Student: The target, a glutaredoxin domain-containing protein from Blepharisma stoltei, offers a phenylalanine in the middle of a mostly helical site. What meets it?

Tutor: A phenylalanine from the first helix of a 63-residue minibinder, whose third helix lies alongside. All structures and outcomes here are computed, not measured.

Student: The target sequence is: MIKLFLRNFTHSFEQKQMALSLIESNPVIMFSRTTCPYCMQTKSVFKKMEIQPKIIEVDTEKEGDSIKSALKEITNQPTVPNIFIGGIHVGGYDELSEGLTSGSIQKKLKESKVPFKDIQR

The starting binder is: QFSRVERLLLRLFRELVRAVADGDKRRARRLRRRIRRVMRQHGIGPFFTRNMREAIRALEEAQ

Folding the sequences together gives this model.
């Protein structure tokens, strides 16, 4: 009982550390599925902005289910696209679009020293 | 993908879990001190550090 609990605790801890390390080490990162239309639209937005995000395709990644579980725990968002800028959770496509309109995305990019082309102006 | 220091910390954490499972309180105390020292000596991100500290606290509180 105690050894199974500690094993599961360790596994969950390591999954969370993997996700956090990815988020902290990549100024722009999106968690994605290769077949997701909103993920494709998000990639198109970043391309127009001349940003190359770190992209983790959870449908092809060996640890994809573990990463999804960790992201749900970290953000309470189980869905893709799941976007972080400068370690700050943005959300999905709708939140990215809204933040580009309001300027909050451009502010996060500037604070993280990410070069970008502002497609709203 | 983990940095060299992050891989060391994960290895030490696994050893800590084993020490706790074995009831080896002296080894567990030494491992906690070593983990904290390594995190102080290296530029580890604040999210990794906070999650590590929370996990160590949870192990201490496990009965």
């Amino acid at each position: 009982m105690i050894k199974l609990f500690l094993r599961n605790f360790t596994h969950s801890f390591e999954q969370k550390q993997m996700a956090l390390s990815l988020i902290e080490s990549n100024p722009v990162i999106m968690f994605s599925r290769t077949t997701c239309p909103y993920c494709m639209q998000t990639k198109s937005v970043f391309k127009k902005m001349e940003i190359q995000p770190k992209i983790i395709e959870v449908d092809t990644e060996k640890e994809g289910d573990s990463i999804k579980s960790a992201l749900k725990e970290i953000t309470n968002q189980p869905t893709v696209p799941n976007i972080f800028i400068g370690g700050i959770h943005v959300g999905g496509y709708d939140e990215l679009s809204e933040g580009l309109t309001s300027g909050s995305i451009q502010k996060k990019l500037k604070e993280s020293k990410v070069p970008f082309k502002d497609i709203q102006r | 993908q983990f940095s060299r220091v992050e891989r060391l910390l994960l290895r030490l954490f696994r050893e800590l879990v084993r020490a706790v499972a074995d009831g080896d309180k002296r080894r567990a105390r030494r491992l906690r001190r070593r983990i904290r020292r390594v995190m102080r000596q290296h530029g580890i991100g604040p999210f990794f550090t906070r999650n590590m500290r929370e996990a160590i606290r949870a192990l201490e509180e496990a009965q």

Each step alters the incumbent, the best design so far. Claim: p.Leu10Ile is a better binder. Agree or disagree?

Tutor: Disagree; it is predicted to bind worse. Binder Leu10, in helix 1, rests against target Phe13 and Gln17. The isoleucine variant cannot be placed reliably, so the cause is unclear.

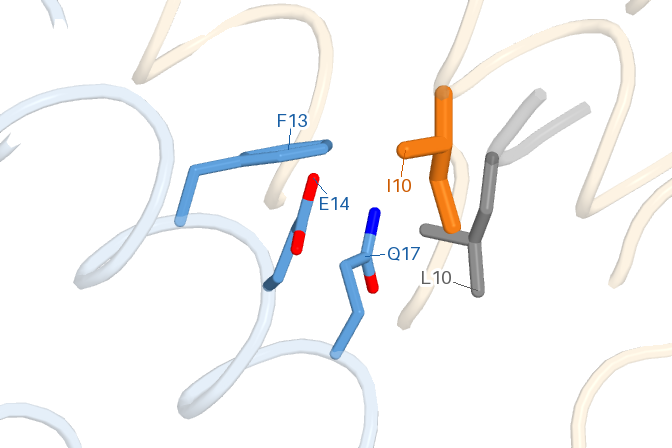
The p.Leu10Ile change near target Phe13, Glu14 and Gln17, with the old side chain gray, the new one orange and target residues blue. Each close-up shows one of several predicted models, with close polar atoms joined by dashes; only those that persist from model to model count as bonds in the text.

Student: How does p.Phe47Leu affect the favourability of binding?

Tutor: It goes up greatly in the prediction, making this the incumbent. In helix 3, leucine keeps the ring's contacts with target Leu20 and Glu24 and the backbone hydrogen bond to Glu24, but leaves Gly87. A smaller, flexible hydrophobic group may fit this spot more easily.

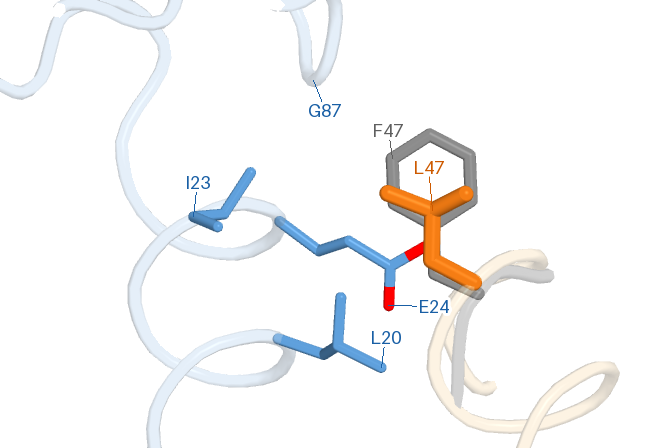
The p.Phe47Leu change beside target Leu20, Ile23, Glu24 and Gly87.

Student: How would you categorise p.Ala21Arg + p.Pro46Tyr + p.Asn51Asp + p.Ala58Leu?

Tutor: Strongly affinity-reducing, as modelled, with no dependable placement. Binder Asn51 hydrogen-bonds to target Lys16 and Gln17, and aspartate lacks its donor group. The other changes add bulk near target Leu6, Glu24 and Phe9. Any could be responsible.

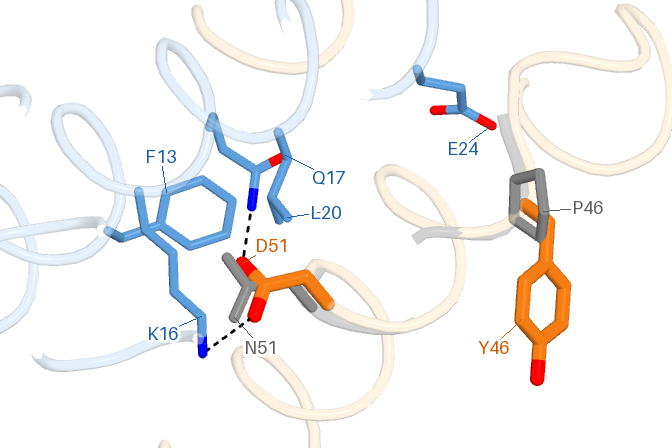
The p.Asn51Asp and p.Pro46Tyr changes with target Phe13, Lys16, Gln17, Leu20 and Glu24.

Student: What is the expected effect of p.Leu10Ile on this incumbent?

Tutor: It is expected to diminish binding. Isoleucine touches target Phe13 and Glu14 as well as Gln17, while binder Asn51 loses contact with that Phe13. Reaching more residues need not mean fitting better.

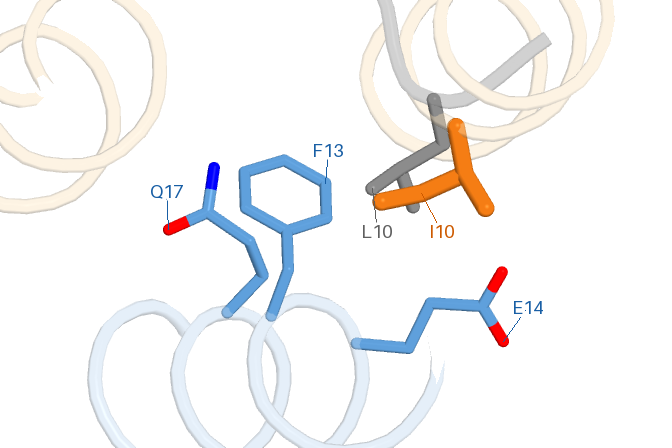
The p.Leu10Ile change with target Phe13, Glu14 and Gln17.

Student: Claim: p.Lys25Arg binds better. Do you agree?

Tutor: No, it is predicted to be about equal, and the incumbent stays. This helix 2 position keeps its positive charge, and neither side chain steadily engages the target.

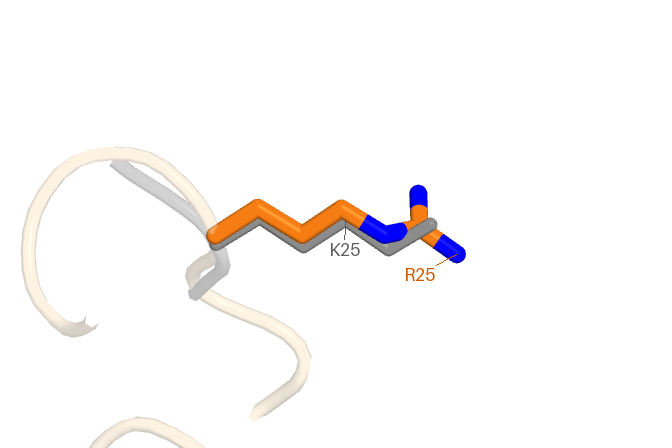
The p.Lys25Arg change, with no target residue near enough to draw.

Student: What happens to the favourability of binding with p.Phe2Trp + p.Pro46Ser + p.Phe48Leu + p.Asn51Trp?

Tutor: The computed favourability falls sharply, and the placement becomes uncertain. Binder Phe2, Phe48 and Asn51 all meet target Gln17, so its surroundings change from several sides. Tryptophan might crowd position 51, but that change is not isolated.

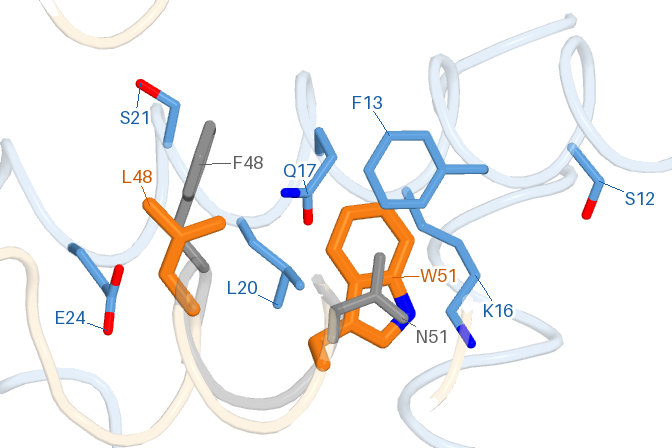
The p.Asn51Trp and p.Phe48Leu changes, overlaid on the earlier pose, with target Phe13, Lys16, Gln17, Leu20 and Glu24.

Student: Which category fits p.Phe13Leu + p.Val17Glu + p.Pro46Glu + p.Phe48Ala?

Tutor: Predicted affinity-reducing, by a wide margin, without a trustworthy arrangement. The binder loses the rings that meet target Phe9, Phe13 and Gln17. It also gains acids near target Leu6 and Glu24, plausibly poor neighbours for a negative charge.

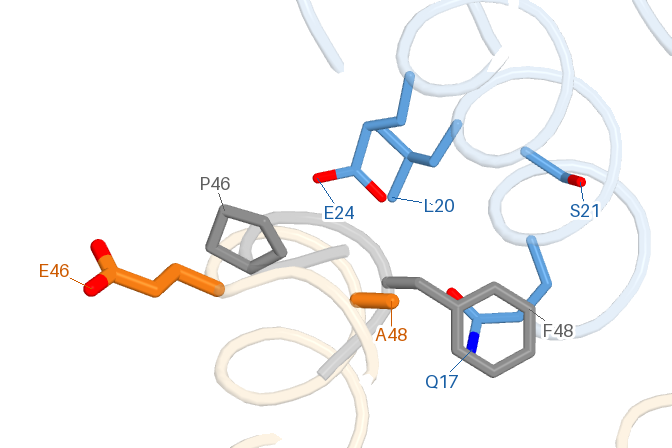
The p.Phe48Ala and p.Pro46Glu changes, overlaid on the earlier pose, with target Gln17, Leu20, Ser21 and Glu24.

Student: In short, what should p.Gln1Pro do?

Tutor: It is expected to have no real effect, and is not kept. Either residue at the binder's tip only grazes target Ser21.

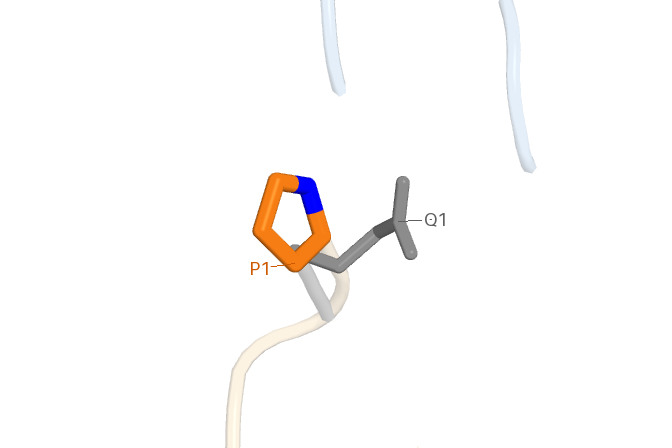
The p.Gln1Pro change, with no target residue close enough to show.

Student: Claim: p.Phe13Ala beats the incumbent. Agree or disagree?

Tutor: Disagree; predicted binding is far worse. Binder Phe13 nestles against target Phe9 and Phe13, and with alanine no reliable complex emerges. A methyl group presumably cannot cover that aromatic patch, and here no other change shares the blame.

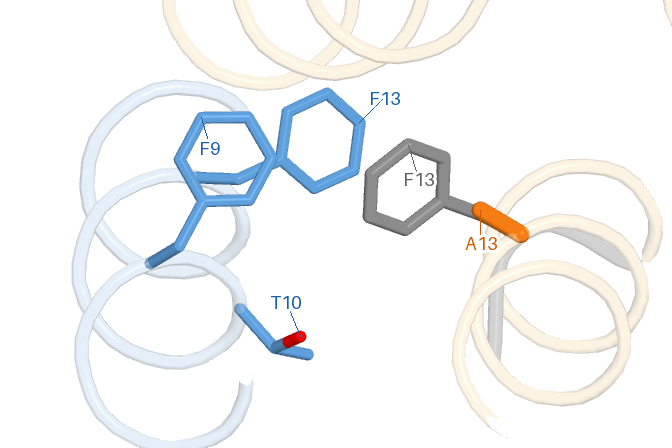
The p.Phe13Ala change, overlaid on the earlier pose, with target Phe9, Thr10 and Phe13.

Student: How does p.Phe2Trp alone affect favourability?

Tutor: It goes down in the model. From the binder's opening loop, either ring lies against target Gln17, Met18 and Ser21. The bigger one finds no new partner, though the contacts do not explain the loss.

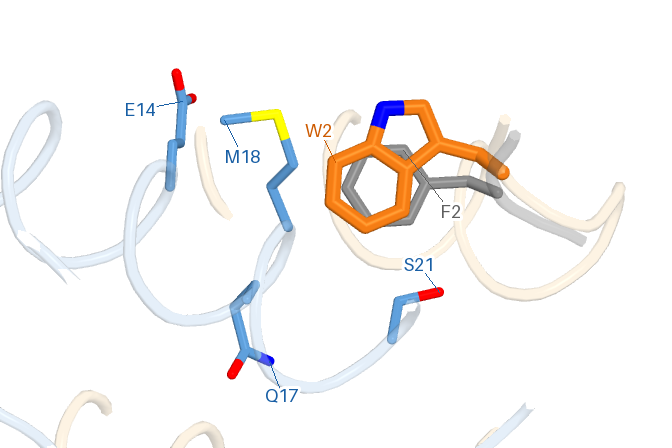
The p.Phe2Trp change with target Glu14, Gln17, Met18 and Ser21.

Student: How do you classify p.Leu9Ala + p.Thr49Ala + p.Ala55Ser + p.Ala58Thr?

Tutor: Affinity-enhancing, by prediction, and the whole set enters the incumbent. Binder positions 9 and 49 have no lasting target contact. In helix 3, Ser55 still meets target Phe9 and Phe13, and Thr58 still meets Phe9. Binder Leu10 gains contact with target Phe13 as Asn51 loses it. Slightly larger side chains may sit more snugly against the rings, but no single change can take the credit.

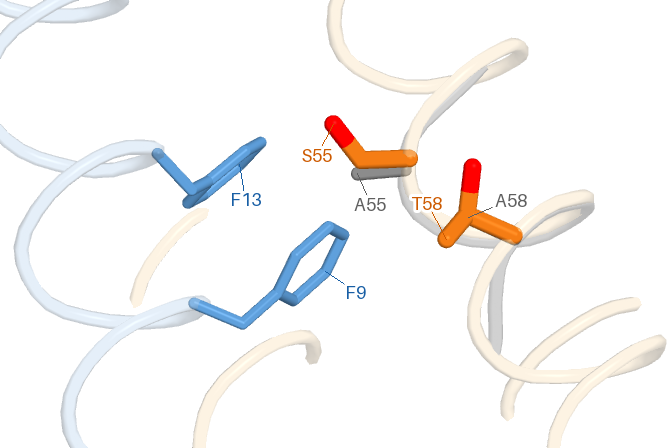
The p.Ala55Ser and p.Ala58Thr changes beside target Phe9 and Phe13.

Student: What do you expect from p.Gln1Ser + p.Phe2Pro + p.Glu6Arg + p.Leu10Val?

Tutor: Weaker predicted binding. Proline gives up binder Phe2's contacts, arginine trades the hydrogen bond to target Ser21 for contact with Glu24, and valine no longer reaches target Phe13. Binder Leu47 also leaves target Leu20 and Glu24 for Ile74 and Phe84, suggesting that the interface has slid.

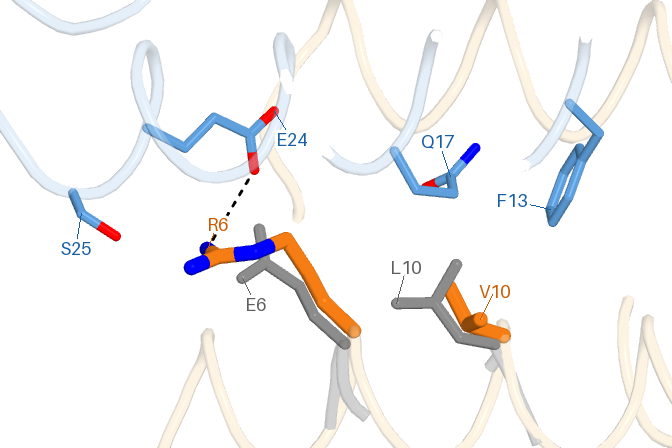
The p.Leu10Val and p.Glu6Arg changes, with the old binder overlaid on the new pose, near target Phe13, Gln17, Glu24 and Ser25.

Student: Claim: p.Leu10Ile improves the present incumbent. Agree?

Tutor: Disagree; they are about equal in the prediction, so leucine stays. Isoleucine keeps target Phe13 and Gln17 and adds Glu14, while binder Leu47 reaches target Gly87. Its cost seems to depend on the surrounding sequence.

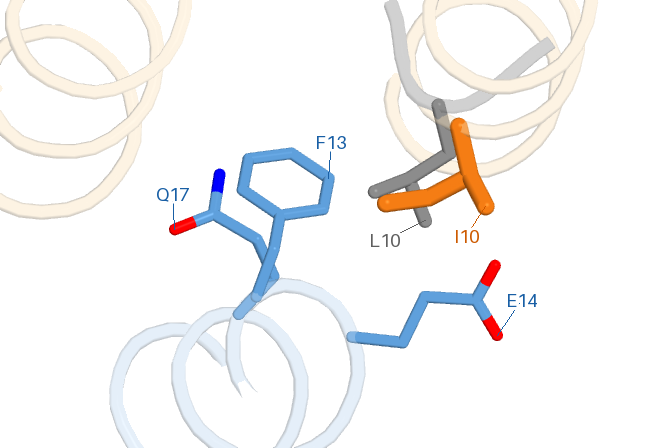
The p.Leu10Ile change alongside target Phe13, Glu14 and Gln17.

Student: How does favourability respond to p.Leu10His + p.Val20Ile + p.Ala21Phe + p.Phe48Ser?

Tutor: It is computed to drop. His10 gains a hydrogen bond to target Gln17, Ser48 gains one to Glu24, and Phe21 meets target Lys3 and Leu6. However, binder position 20 loses Leu6, and positions 48 and 51 stop resting against Gln17. The new polar bonds may not repay that lost packing.

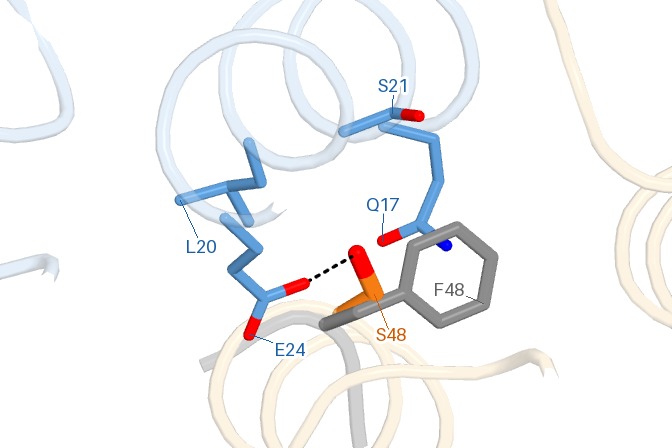
The p.Phe48Ser change with target Gln17, Leu20, Ser21 and Glu24.

Student: Is p.Asn51Val affinity-enhancing, reducing or neutral?

Tutor: Neutral, as modelled, and not adopted. Valine cannot make the side-chain hydrogen bonds to target Lys16 and Gln17, but touches target Phe13, Lys16, Leu20 and Ile74. Binder Phe2 shifts, and binder Glu6 and Arg14 lose their polar links. Hydrophobic contact perhaps compensates.

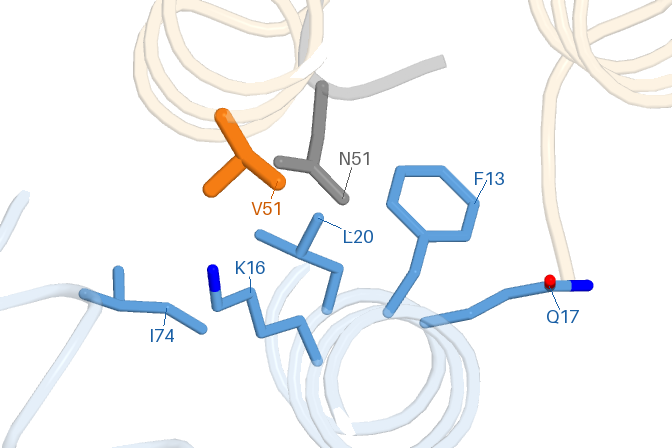
The p.Asn51Val change among target Phe13, Lys16, Gln17, Leu20 and Ile74.

Student: Briefly, what is expected of p.Phe2Met + p.Phe13Leu + p.Pro46Ala + p.Phe48Tyr?

Tutor: It is expected to diminish binding greatly. The binder shifts: its Met2 finds no steady partner, its Leu13 keeps target Phe13 but loses Phe9, and its Tyr48 lacks the backbone hydrogen bonds to target Gln17 and Glu24. This fits a need for the ring at position 13, without isolating it.

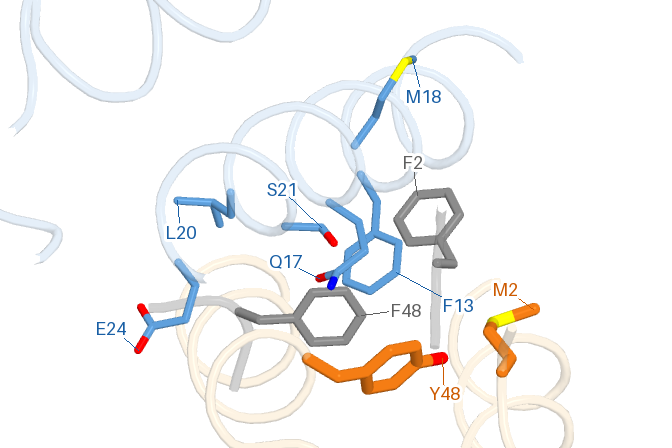
The p.Phe48Tyr and p.Phe2Met changes with target Phe13, Gln17, Met18, Leu20, Ser21 and Glu24.

Student: Claim: p.Arg14Tyr is a better binder. Agree or disagree?

Tutor: Disagree; it is predicted to bind worse. Binder Arg14, in helix 1, forms a salt bridge with target Glu14. Tyrosine hydrogen-bonds there and touches target Thr10, but has no positive charge. Binder Phe13 also loses target Phe9, and binder Glu6 leaves target Ser21 to sit near the like-charged Glu24. The salt bridge may help position the helix.

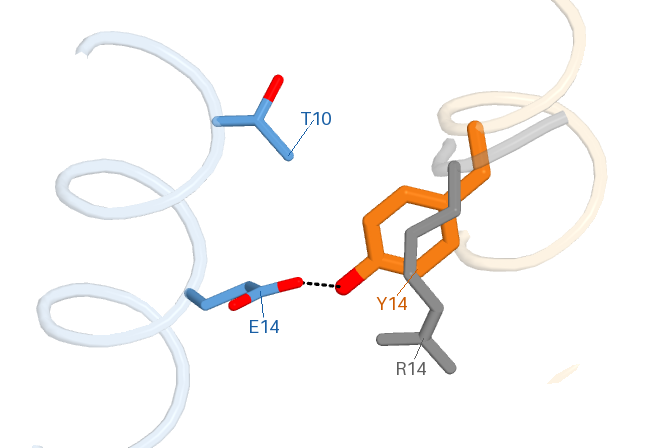
The p.Arg14Tyr change beside target Thr10 and Glu14.

Student: Which design is best overall?

Tutor: The one carrying p.Leu9Ala + p.Phe47Leu + p.Thr49Ala + p.Ala55Ser + p.Ala58Thr, predicted to bind far better than the start, with a confidently modelled interface.

Its sequence is: QFSRVERLALRLFRELVRAVADGDKRRARRLRRRIRRVMRQHGIGPLFARNMRESIRTLEEAQ

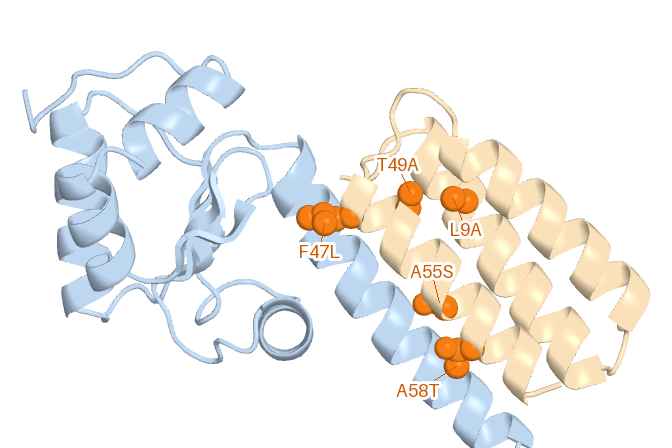
The whole final complex, with the target pale blue, the binder pale orange and side chains that differ from the start as orange spheres.

Student: So what does this target want from a binder?

Tutor: The predictions favor covering target Phe9 and Phe13 with phenylalanine at binder position 13, supported by Leu10, Met52, Leu59 and small side chains such as Ser55 and Thr58. They favor leucine over phenylalanine at 47, against target Leu20 and Glu24, and a positive Arg14 opposite target Glu14.

Around target Gln17, they favor keeping binder Phe2 and Phe48, with Glu6 bonding to nearby Ser21, though the evidence for positions 6 and 48 comes from combined changes. Position 51 accepts asparagine or valine. Avoid alanine at 13, tryptophan at 2 and tyrosine at 14, and expect no gain from isoleucine at 10. Every set that replaces Phe2, Phe13 or Phe48 of the binder is predicted to bind worse.